# Antibody Fv mutants against NAD kinase

The target is NAD kinase (nadK) from Syntrophomonas wolfei subsp. wolfei.

Target sequence: MKIILVNNRFKENTEKKAQEIAGQLSALNVEVIIDNGLDEPYAGTVDFIMVLGGDGTMLRAARRYGQRAIPVLGVNMGTVGFLSNIEINELAEYLPLILREEYSLEARMMLEVAVFQQQSLLTRVFCLNELLLRSNSPRMLSFALEISGQKLEPYRGDGLIVSTTTGSTAYSLSAGGPIADPQLDAFIVTPVASHIINKRPLVVSPEREISLHLLEEREAIIGIDGQIKMDFGAENRVLIKRAPHPLLMVNLKAKPFFTSIDRSLQRQ

Starting Fv, numbered sequentially along each chain: VH: QVQLVESGGGVVQPGRSLRLSCTASGFTFSSFNVHWVRQAPGKGLEWVAAITYEGSNTYYAESVKGRFTISRDNSKNILFLQMDSLRLEDTAVYYCAKDRATLNHGFYGMDVWGQGTLVTFSS VL: DIQMTQSPSSVSASVGDRVTITCRASQGIKKWLNWYQQKPGKAPKLLIYAAKFRQSGVPSRFSGSGSGSDFTLTISSLQPEDFATYYCQQDNNRPLTFGGGTKVEHK

Predicted starting complex, target first:
């Protein structure tokens, strides 16, 4: 069995704990690849991914590995978020089940985000929570939103969020979007500080194609999962679709979304 | 230099067919939706047809639906209008025009126009 | 089909005058309205898109306003090169439709 162990190199506790867990797994004849964010994603075949940390570390793991259909377990090391399943002090209890592959999987929709300059593809990324378009100056943006060829009223304001249902509890929520059941596949389109009265969040079929472009030259930024940032101008366009593969999240311990929602939001 | 040049206009008899061409240069043709717009002598502008940048969707004015076919060859940077069953009311200058938005399926304004090609009928 | 009604059909004006042209859609088109200028024997030229945004190279004396079904093009101080016919055109719905035009001519 080969496992990727994902941690955040900037958190001293997670690096030390990652080495301890890697030692424990090696003693059980499990091959361990540590991904602390310094190197390129591991390209070889693996059976399981264990994420040590909070939701941010899970987001990086999802972007790196989510399209590879590998089970991903979130292991919390402090503050309970929305994406962890077990606590670090419970790992020894659940480790036999992990090794025997005795767990269930929950699929979480991801976004495929393509950014173009004129006709040229600049980048394609996959994300778990959201794409953010926002102004990078004191001036508001004016931009077009098209959903499967349908032109909505032009937006004017600070920006727009296109999130998954998993991302509904992240930046989308802070901008006034709804909390969505992560078992649903949908886009949630949430305006950020809209100057246009009556622009409300939209819940959109995952079969739709969403595109964004500026109606006038402004300094803007595209943000991905709050962790990747790129410049965006009038020569750019964003295309957003449902990613080909969902993130496969491991369930070892029952964590009902609705009964845990208040605790998870308070710890954000 | 961004440019569109129409060709293929001329004098025809009613009921016959004519094929107009529009050659694009100075921009990436395959990234933009394109249109045909016509103007009868002394009259206003009338939108005729449009085709999306990848060629997957075509749209027509009711007055030409079923008689005209818009198409494009992105490898040669050419837009076409096949006009069948021509009628006297089709007399016009035909313009091709580029949409302003890149890689969109919607239309956002026609920012570059050709100089037009005239279609008329013999008596 | 969305009918676009322009008024007036013509206006006589002098250099320096403020000229206002209106366009009404038969149903709501949000802000998806464009304005074009056409001089005799020439192709149309895009002036304004999405109701109020000037195309690159268009002088600031041209401005657009409106939303829903009522739209206005204003030339704040008419110049000799502004004598032309002006068309509105909606791109909210297919088929795309133009107004009947407004001819701005020398008094």
């Amino acid at each position: 069995m080969k496992i990727i162990l994902v941690n955040n190199r900037f958190k001293e506790n997670t690096e030390k704990k990652a080495q301890e867990i890697a030692g424990q797994l090696s003693a059980l004849n499990v091959e361990v690849i540590i991904d602390n964010g310094l190197d390129e994603p591991y390209a070889g075949t693996v059976d399981f991914i264990m994420v040590l940390g909070g939701d941010g570390t899970m987001l990086r793991a999802a972007r790196r590995y989510g399209q590879r259909a590998i089970p991903v377990l979130g292991v919390n090391m402090g503050t309970v978020g929305f994406l962890s399943n077990i606590e670090i002090n419970e790992l020894a209890e659940y480790l036999p089940l992990i090794l025997r592959e005795e767990y269930s999987l929950e699929a979480r929709m991801m976004l495929e985000v393509a950014v173009f300059q004129q006709q040229s593809l600049l980048t394609r990324v996959f994300c778990l929570n959201e794409l953010l378009l926002r102004s990078n100056s004191p001036r508001m943006l004016s931009f077009a939103l098209e959903i499967s060829g349908q032109k909505l009223e032009p937006y004017r304001g600070d920006g727009l969020i296109v999130s998954t249902t998993t991302g509904s509890t992240a930046y989308s929520l802070s901008a006034g979007g709804p909390i969505a059941d992560p078992q649903l596949d949908a886009f949630i389109v949430t305006p950020v500080a809209s100057h246009i009265i009556n622009k409300r969040p939209l819940v959109v079929s995952p079969e739709r194609e969403i595109s964004l472009h500026l109606l006038e030259e402004r300094e803007a930024i595209i943000g991905i999962d709050g962790q990747i940032k790129m410049d965006f101008g009038a020569e750019n366009r964003v295309l957003i679709k449902r990613a080909p593969h969902p993130l496969l999240m491991v369930n070892l311990k029952a964590k009902p979304f609705f009964t845990s929602i208040d605790r998870s939001l308070q710890r954000q | 230099q961004v440019q569109l040049v129409e060709s293929g206009g001329g004098v025809v008899q009613p009921g016959r067919s004519l094929r107009l061409s529009c050659t694009a240069s100075g921009f990436t043709f395959s990234s933009f939706n394109v249109h045909w717009v016509r103007q009868a002598p002394g009259k206003g502008l009338e939108w005729v047809a449009a085709i999306t940048y990848e060629g997957s969707n075509t749209y027509y004015a009711e007055s030409v639906k079923g008689r005209f076919t818009i198409s494009r060859d992105n490898s040669k940077n050419i837009l076409f209008l096949q006009m069948d069953s021509l009628r006297l009311e089709d007399t016009a200058v035909y313009y091709c025009a580029k949409d302003r938005a890149t890689l969109n399926h919607g239309f956002y304004g026609m920012d570059v126009w050709g100089q037009g090609t005239l279609v008329t009928f013999s008596s | 089909d969305i009918q676009m009604t322009q008024s007036p059909s013509s206006v006589s004006a002098s250099v320096g005058d403020r000229v206002t042209i209106t366009c009404r859609a038969s149903q709501g088109i949000k802000k998806w309205l464009n304005w074009y200028q056409q001089k005799p024997g020439k192709a149309p030229k895009l002036l304004i898109y999405a109701a109020k945004f000037r195309q690159s190279g268009v002088p600031s004396r041209f401005s657009g306003s409106g939303s829903g079904s009522d739209f206005t093009l204003t030339i704040s101080s008419l110049q000799p090169e502004d004598f032309a016919t002006y068309y509105c055109q909606q791109d909210n719905n297919r088929p795309l439709t133009f107004g009947g035009g407004t001819k701005v001519e020398h008094k």

None of these binders has been made or tested, and all structures and binding effects are computed predictions.

Mutant 1. Heavy-chain N104G is paired with light-chain W32I. N104, in CDR-H3, grazes target E146, S211, H213 and R237. W32, in CDR-L1, lies against target K151, L152, P154 and L215 and hydrogen-bonds to the L152 backbone. The mutant's predicted hold on the target is far weaker, so the starting design remains the incumbent. The new residues cannot be placed reliably. Isoleucine lacks tryptophan's broad ring and hydrogen-bond donor, a plausible cost, though glycine may also loosen CDR-H3.

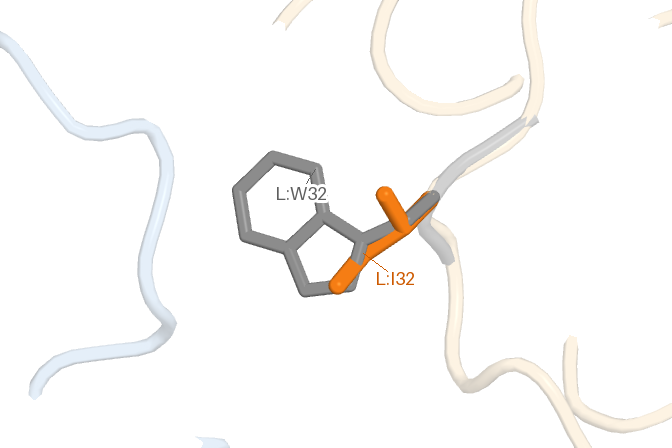
Light-chain W32I, with the old binder overlaid on the new pose, the old side chain gray and the new one orange; target residues, otherwise blue, are too distant to be drawn. The close-ups each come from a single predicted structure, whose polar contacts are dashed; the text follows the consensus of the predictions, so the two can differ.

Mutant 2. Light-chain K30H/F53I replaces a CDR-L1 lysine resting against target L152 and E153, and a CDR-L2 ring covering target S142, L215 and E216. The computed binding verdict is strongly unfavorable, and the incumbent stands. No dependable binding geometry emerges. Losing either the aromatic surface or the positive charge near target E153 could be responsible.

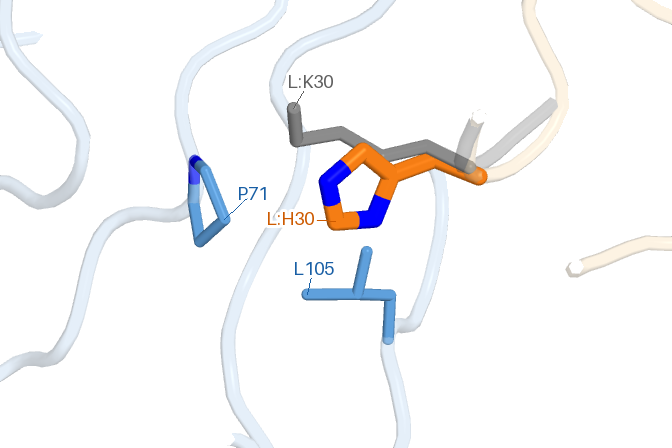
Light-chain K30H with target P71 and L105, the old binder overlaid on the new pose.

Mutant 3. Heavy-chain N104T accompanies light-chain W32F. The asparagine sits loosely by target E146 and R237, while the tryptophan spans target K151, L152, P154 and L215. This mutant is predicted to be a far worse binder than the incumbent and is dropped. Its placement is uncertain. Phenylalanine is smaller than tryptophan and cannot donate a side-chain hydrogen bond, so aromatic character alone may be insufficient, although the threonine could also be at fault.

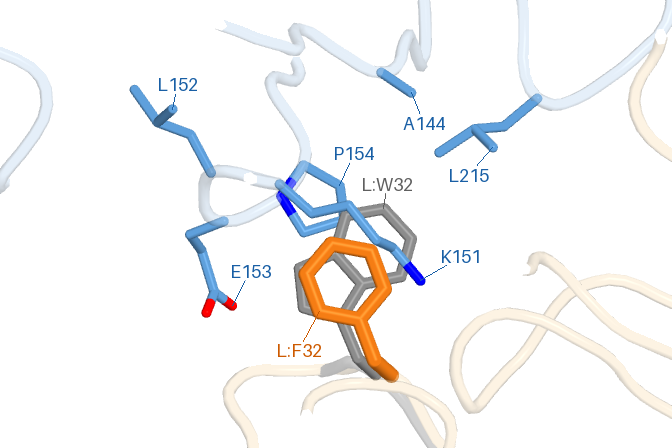
Light-chain W32F with target A144, K151, L152, P154 and L215.

Mutant 4. Heavy-chain L103Y/N104S alters neighbors in CDR-H3. L103 contacts target F116, Q119 and R237, bonding to R237 through its own backbone, while N104 only brushes the surface. The change greatly increases predicted affinity, and this mutant becomes the incumbent. Y103 keeps the backbone bond, lies against target F116 and Q119, and adds a hydrogen bond to the Q119 backbone. S104 hydrogen-bonds to target E146 and R237, and heavy-chain T102 gains a bond to the target Q118 backbone. The new hydroxyl groups probably suit this polar surface, but neither mutation can be credited alone.

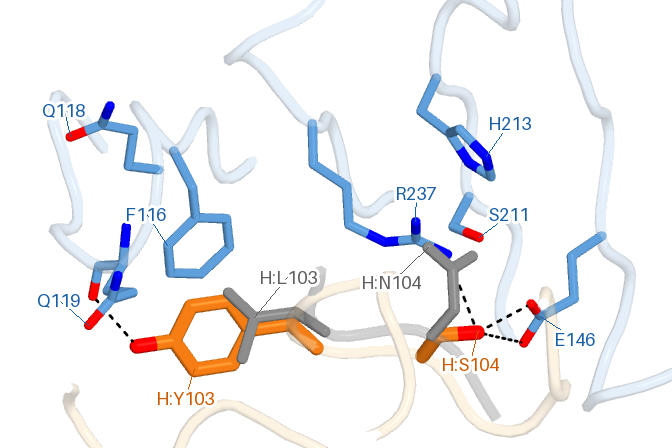
Heavy-chain L103Y/N104S with target F116, Q118, Q119, E146 and R237.

Mutant 5. Heavy-chain R100Q/G106D replaces a CDR-H3 arginine that skims target H213 and a glycine whose backbone bonds to target E146. Benchmarked against the incumbent, the mutant ranks lower for predicted binding and is not kept. D106 forms a salt bridge with target K151, while Q100 makes only marginal contact. The binder shifts, and heavy-chain T28, S31 and F32 lose their packing against target Q119, though new hydrogen bonds form nearby. That rearrangement, or placing an acid near target E146, may outweigh the salt bridge.

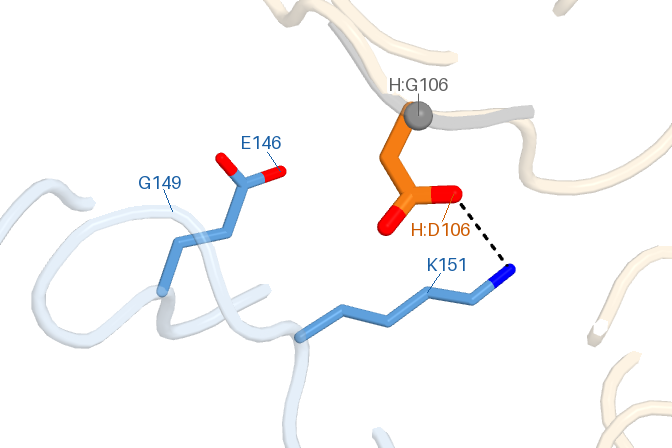
Heavy-chain G106D with target E146, G149 and K151, the old binder overlaid on the new pose.

Mutant 6. Heavy-chain S31Y/S104N changes a CDR-H1 serine touching target Q119 and the serine bonded to target E146 and R237. The modelled hold on the target is far weaker than the incumbent's, and both serines stay. The complex is too uncertain for contacts to be assigned. Asparagine made little contact at 104 in the starting design, so serine's bonds are probably forfeited, and tyrosine may also crowd target Q119.

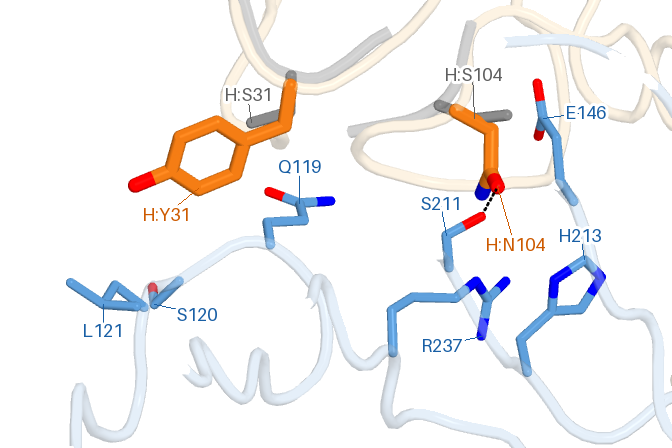
Heavy-chain S31Y/S104N with target Q119, S120, E146, H213 and R237.

Mutant 7. Heavy-chain Y53I/H105N involves a CDR-H2 tyrosine just within reach of target L239 and a CDR-H3 histidine that bonds to target E209 and, through its backbone, E146. The predicted verdict is strongly unfavorable, leaving the incumbent in place. I53 has no persistent contact, and N105 keeps only the backbone bond. Heavy-chain Y103 and S104 lose their bonds to target R237, although heavy-chain T102 gains one. The loss of the target E209 bond and the disturbance around R237 may both contribute.

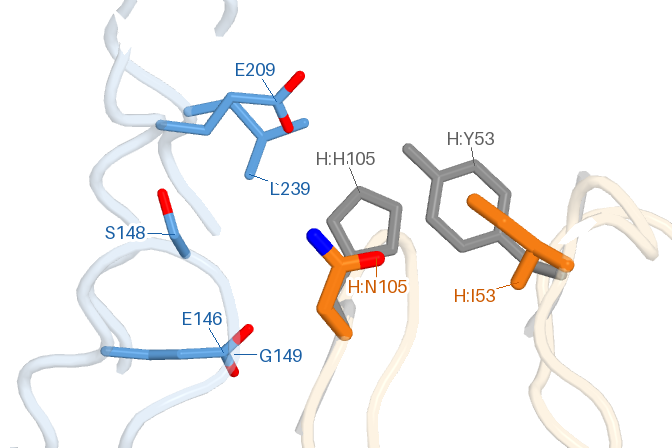
Heavy-chain Y53I/H105N with target E146, G149, E209 and L239.

Mutant 8. Heavy-chain G106T is combined with light-chain K30F. The glycine backbone bonds to target E146, and the lysine lies along target L152 and E153. The mutant is predicted to be about as good a binder as the incumbent, which is retained. T106 fits against target E146, G149 and K151 without the backbone bond, and F30 touches only E153. Heavy-chain residues 102 to 104 lose hydrogen bonds to target Q118 and R237, perhaps cancelling the added packing.

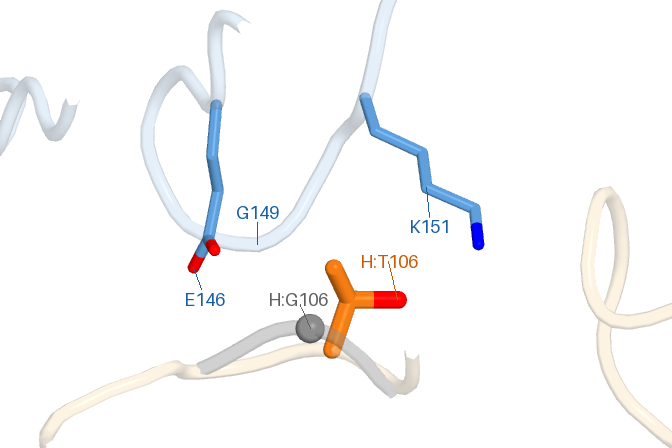
Heavy-chain G106T with target E146, G149 and K151.

Mutant 9. Heavy-chain T102Y/G106A replaces a CDR-H3 threonine hydrogen-bonded to target Q118 and R237, along with the glycine bonded to target E146. The change increases computed affinity, giving a new incumbent. Y102 spreads across target F116, Q118, Q119 and R237 and bonds to the backbones of Q118, E235 and R237. A106 trades glycine's hydrogen bond for packing against target E146 and K151, and heavy-chain S104 loses its bond to target R237. Tyrosine's mix of ring surface and polarity is a likely benefit, but its share cannot be separated from alanine's.

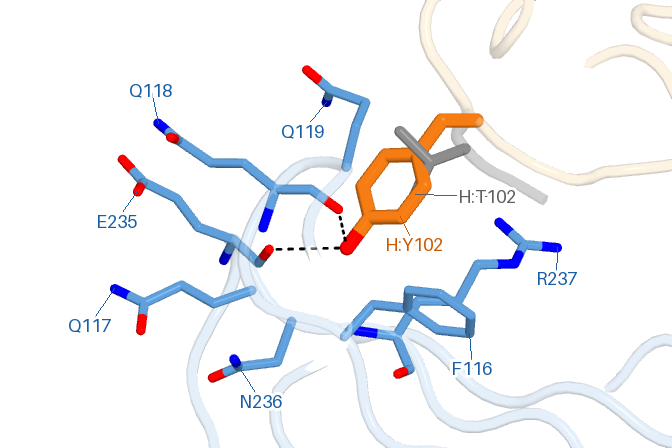
Heavy-chain T102Y with target F116, Q118, Q119, E235 and R237.

Mutant 10. Heavy-chain A101F enlarges a CDR-H3 residue that scarcely reaches target R237. Against the incumbent, it ranks lower for predicted binding and is set aside. The ring meets target H213 and R237, but heavy-chain Y102 and H105 lose their backbone bonds to target R237 and E146, respectively. Accommodating a rigid ring appears to pull the loop away from these partners.

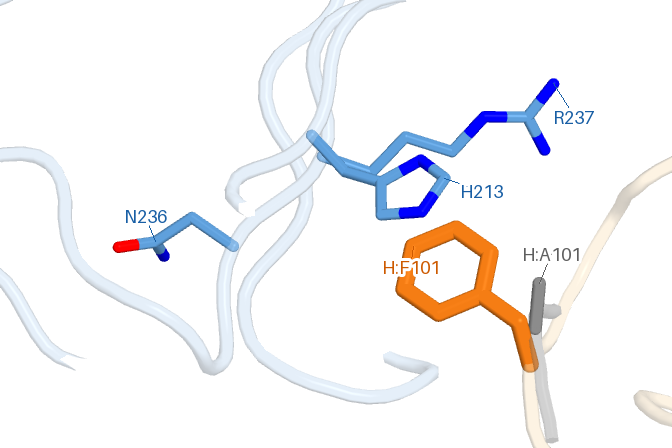
Heavy-chain A101F with target H213, N236 and R237.

Mutant 11. Heavy-chain A101W replaces the same alanine at the edge of target R237. The predicted hold is essentially unchanged, and the incumbent stays. W101 contacts target H213, N236 and R237 and hydrogen-bonds to H213. The backbone bonds lost with phenylalanine are lost here too, but the indole's hydrogen bond and wider contact may compensate.

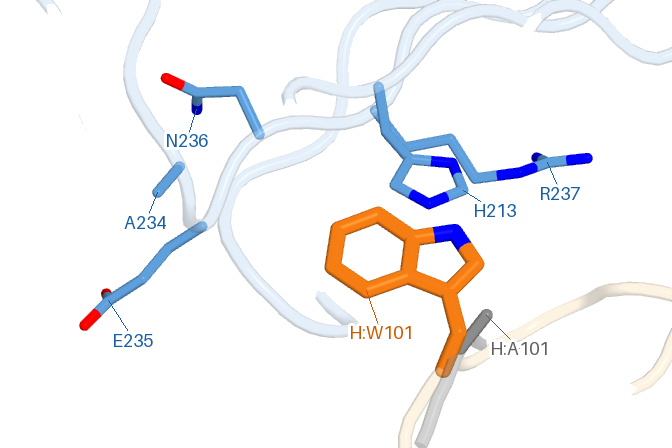
Heavy-chain A101W with target H213, E235, N236 and R237.

Mutant 12. Heavy-chain A101I puts a branched aliphatic side chain where alanine grazes target R237. The computed verdict is favorable, and the mutant becomes the incumbent. I101 rests against target H213 and R237, while heavy-chain Y102 and H105 keep their backbone bonds. Light-chain W32 regains contact with target A144, and heavy-chain T28 loses its packing with target Q119. Isoleucine probably fills the space without the loop disturbance that comes with either ring.

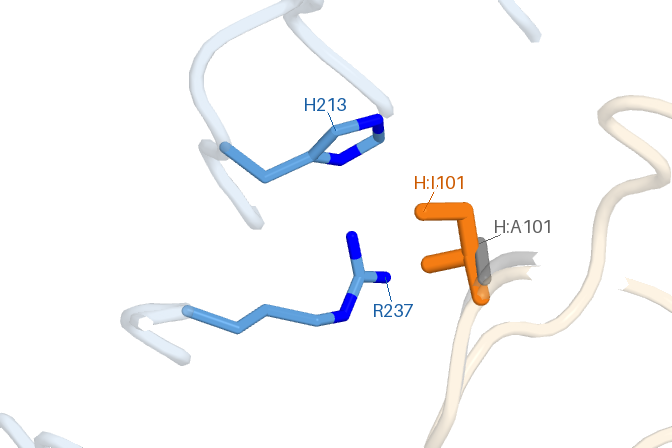
Heavy-chain A101I with target H213 and R237.

Mutant 13. Heavy-chain Y102H is paired with light-chain F53L. Y102 covers target F116, Q118, Q119 and R237 and bonds to the target backbone, while F53 lies against target S142, L215 and E216. The mutant is expected to be a far worse binder than the incumbent and is discarded. H102 lacks the target Q119 contact and the bonds to the E235 and R237 backbones, and L53 reaches only target L215. Heavy-chain Y103 also disengages from target Q119. Either smaller side chain may leave its patch poorly covered.

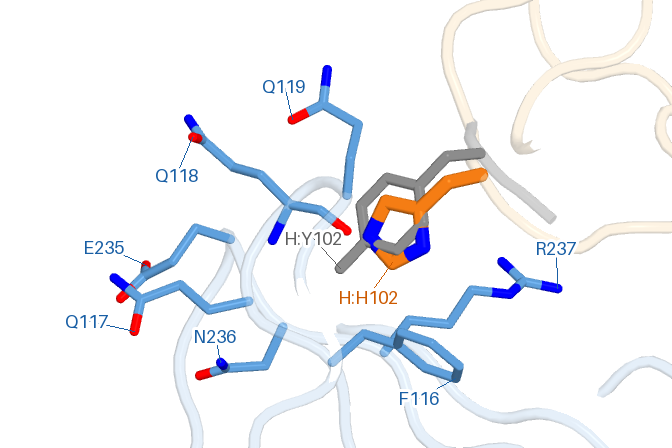
Heavy-chain Y102H with target F116, Q118, Q119, E235 and R237.

Mutant 14. Heavy-chain Y103R replaces the tyrosine that lies against target F116 and Q119 and hydrogen-bonds to Q119 and R237. The change decreases predicted affinity, so the tyrosine is kept. R103 retains only the target F116 contact. Arginine probably cannot reproduce the ring's fit, and its charge may be unwelcome near target R237.

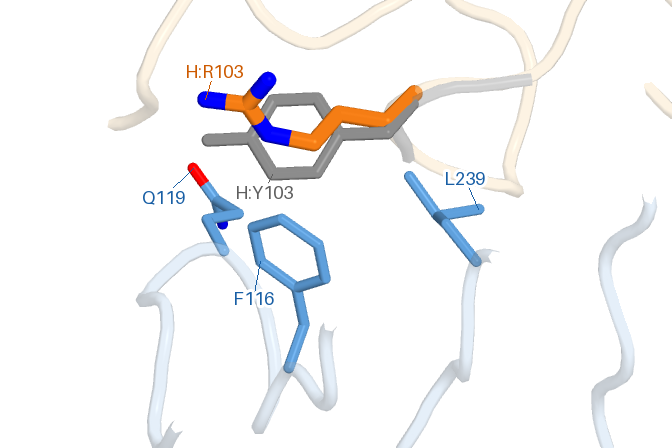
Heavy-chain Y103R with target F116, Q119 and L239.

The best design overall is mutant 12, which carries heavy-chain A101I/T102Y/L103Y/N104S/G106A and an unchanged light chain. It is predicted to bind far better than the starting design, and its interface is modelled with confidence.

Final sequence: VH: QVQLVESGGGVVQPGRSLRLSCTASGFTFSSFNVHWVRQAPGKGLEWVAAITYEGSNTYYAESVKGRFTISRDNSKNILFLQMDSLRLEDTAVYYCAKDRIYYSHAFYGMDVWGQGTLVTFSS VL: DIQMTQSPSSVSASVGDRVTITCRASQGIKKWLNWYQQKPGKAPKLLIYAAKFRQSGVPSRFSGSGSGSDFTLTISSLQPEDFATYYCQQDNNRPLTFGGGTKVEHK

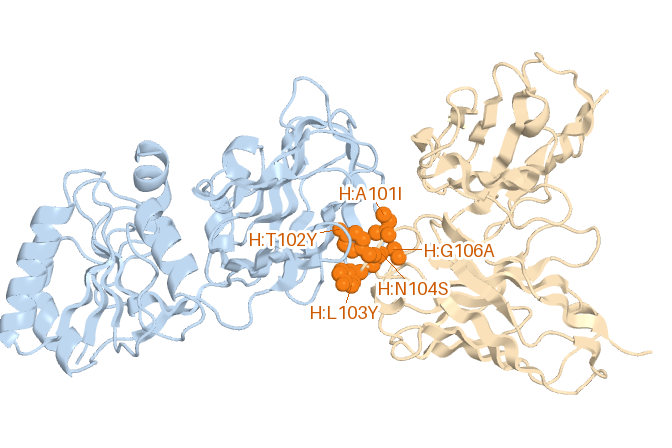
The final complex, with the target pale blue, the binder pale orange and the side chains that differ from the start as orange spheres.

Against this target, the predictions favor a CDR-H3 that adds packing while preserving most of its backbone hydrogen bonds. Single mutations support isoleucine at heavy-chain 101, against target H213 and R237, and tyrosine over arginine at heavy-chain 103, against target F116 and Q119. Paired mutations give less direct support to heavy-chain Y102, which reaches the target backbone, and to the small heavy-chain residues S104 and A106 beside target E146. Heavy-chain H105, F107 and Y108 and light-chain D91 complete the polar network around target E146 and K151, though only H105 is varied here.

The predictions also favor keeping the large aromatics at light-chain W32 and F53, which both meet target L215. Every mutant that shrinks one is predicted to bind far worse, although each carries a second mutation. The changes to avoid are those reductions, rings at heavy-chain 101 that cost backbone bonds for no net gain, arginine at heavy-chain 103 and, more tentatively, aspartate at heavy-chain 106.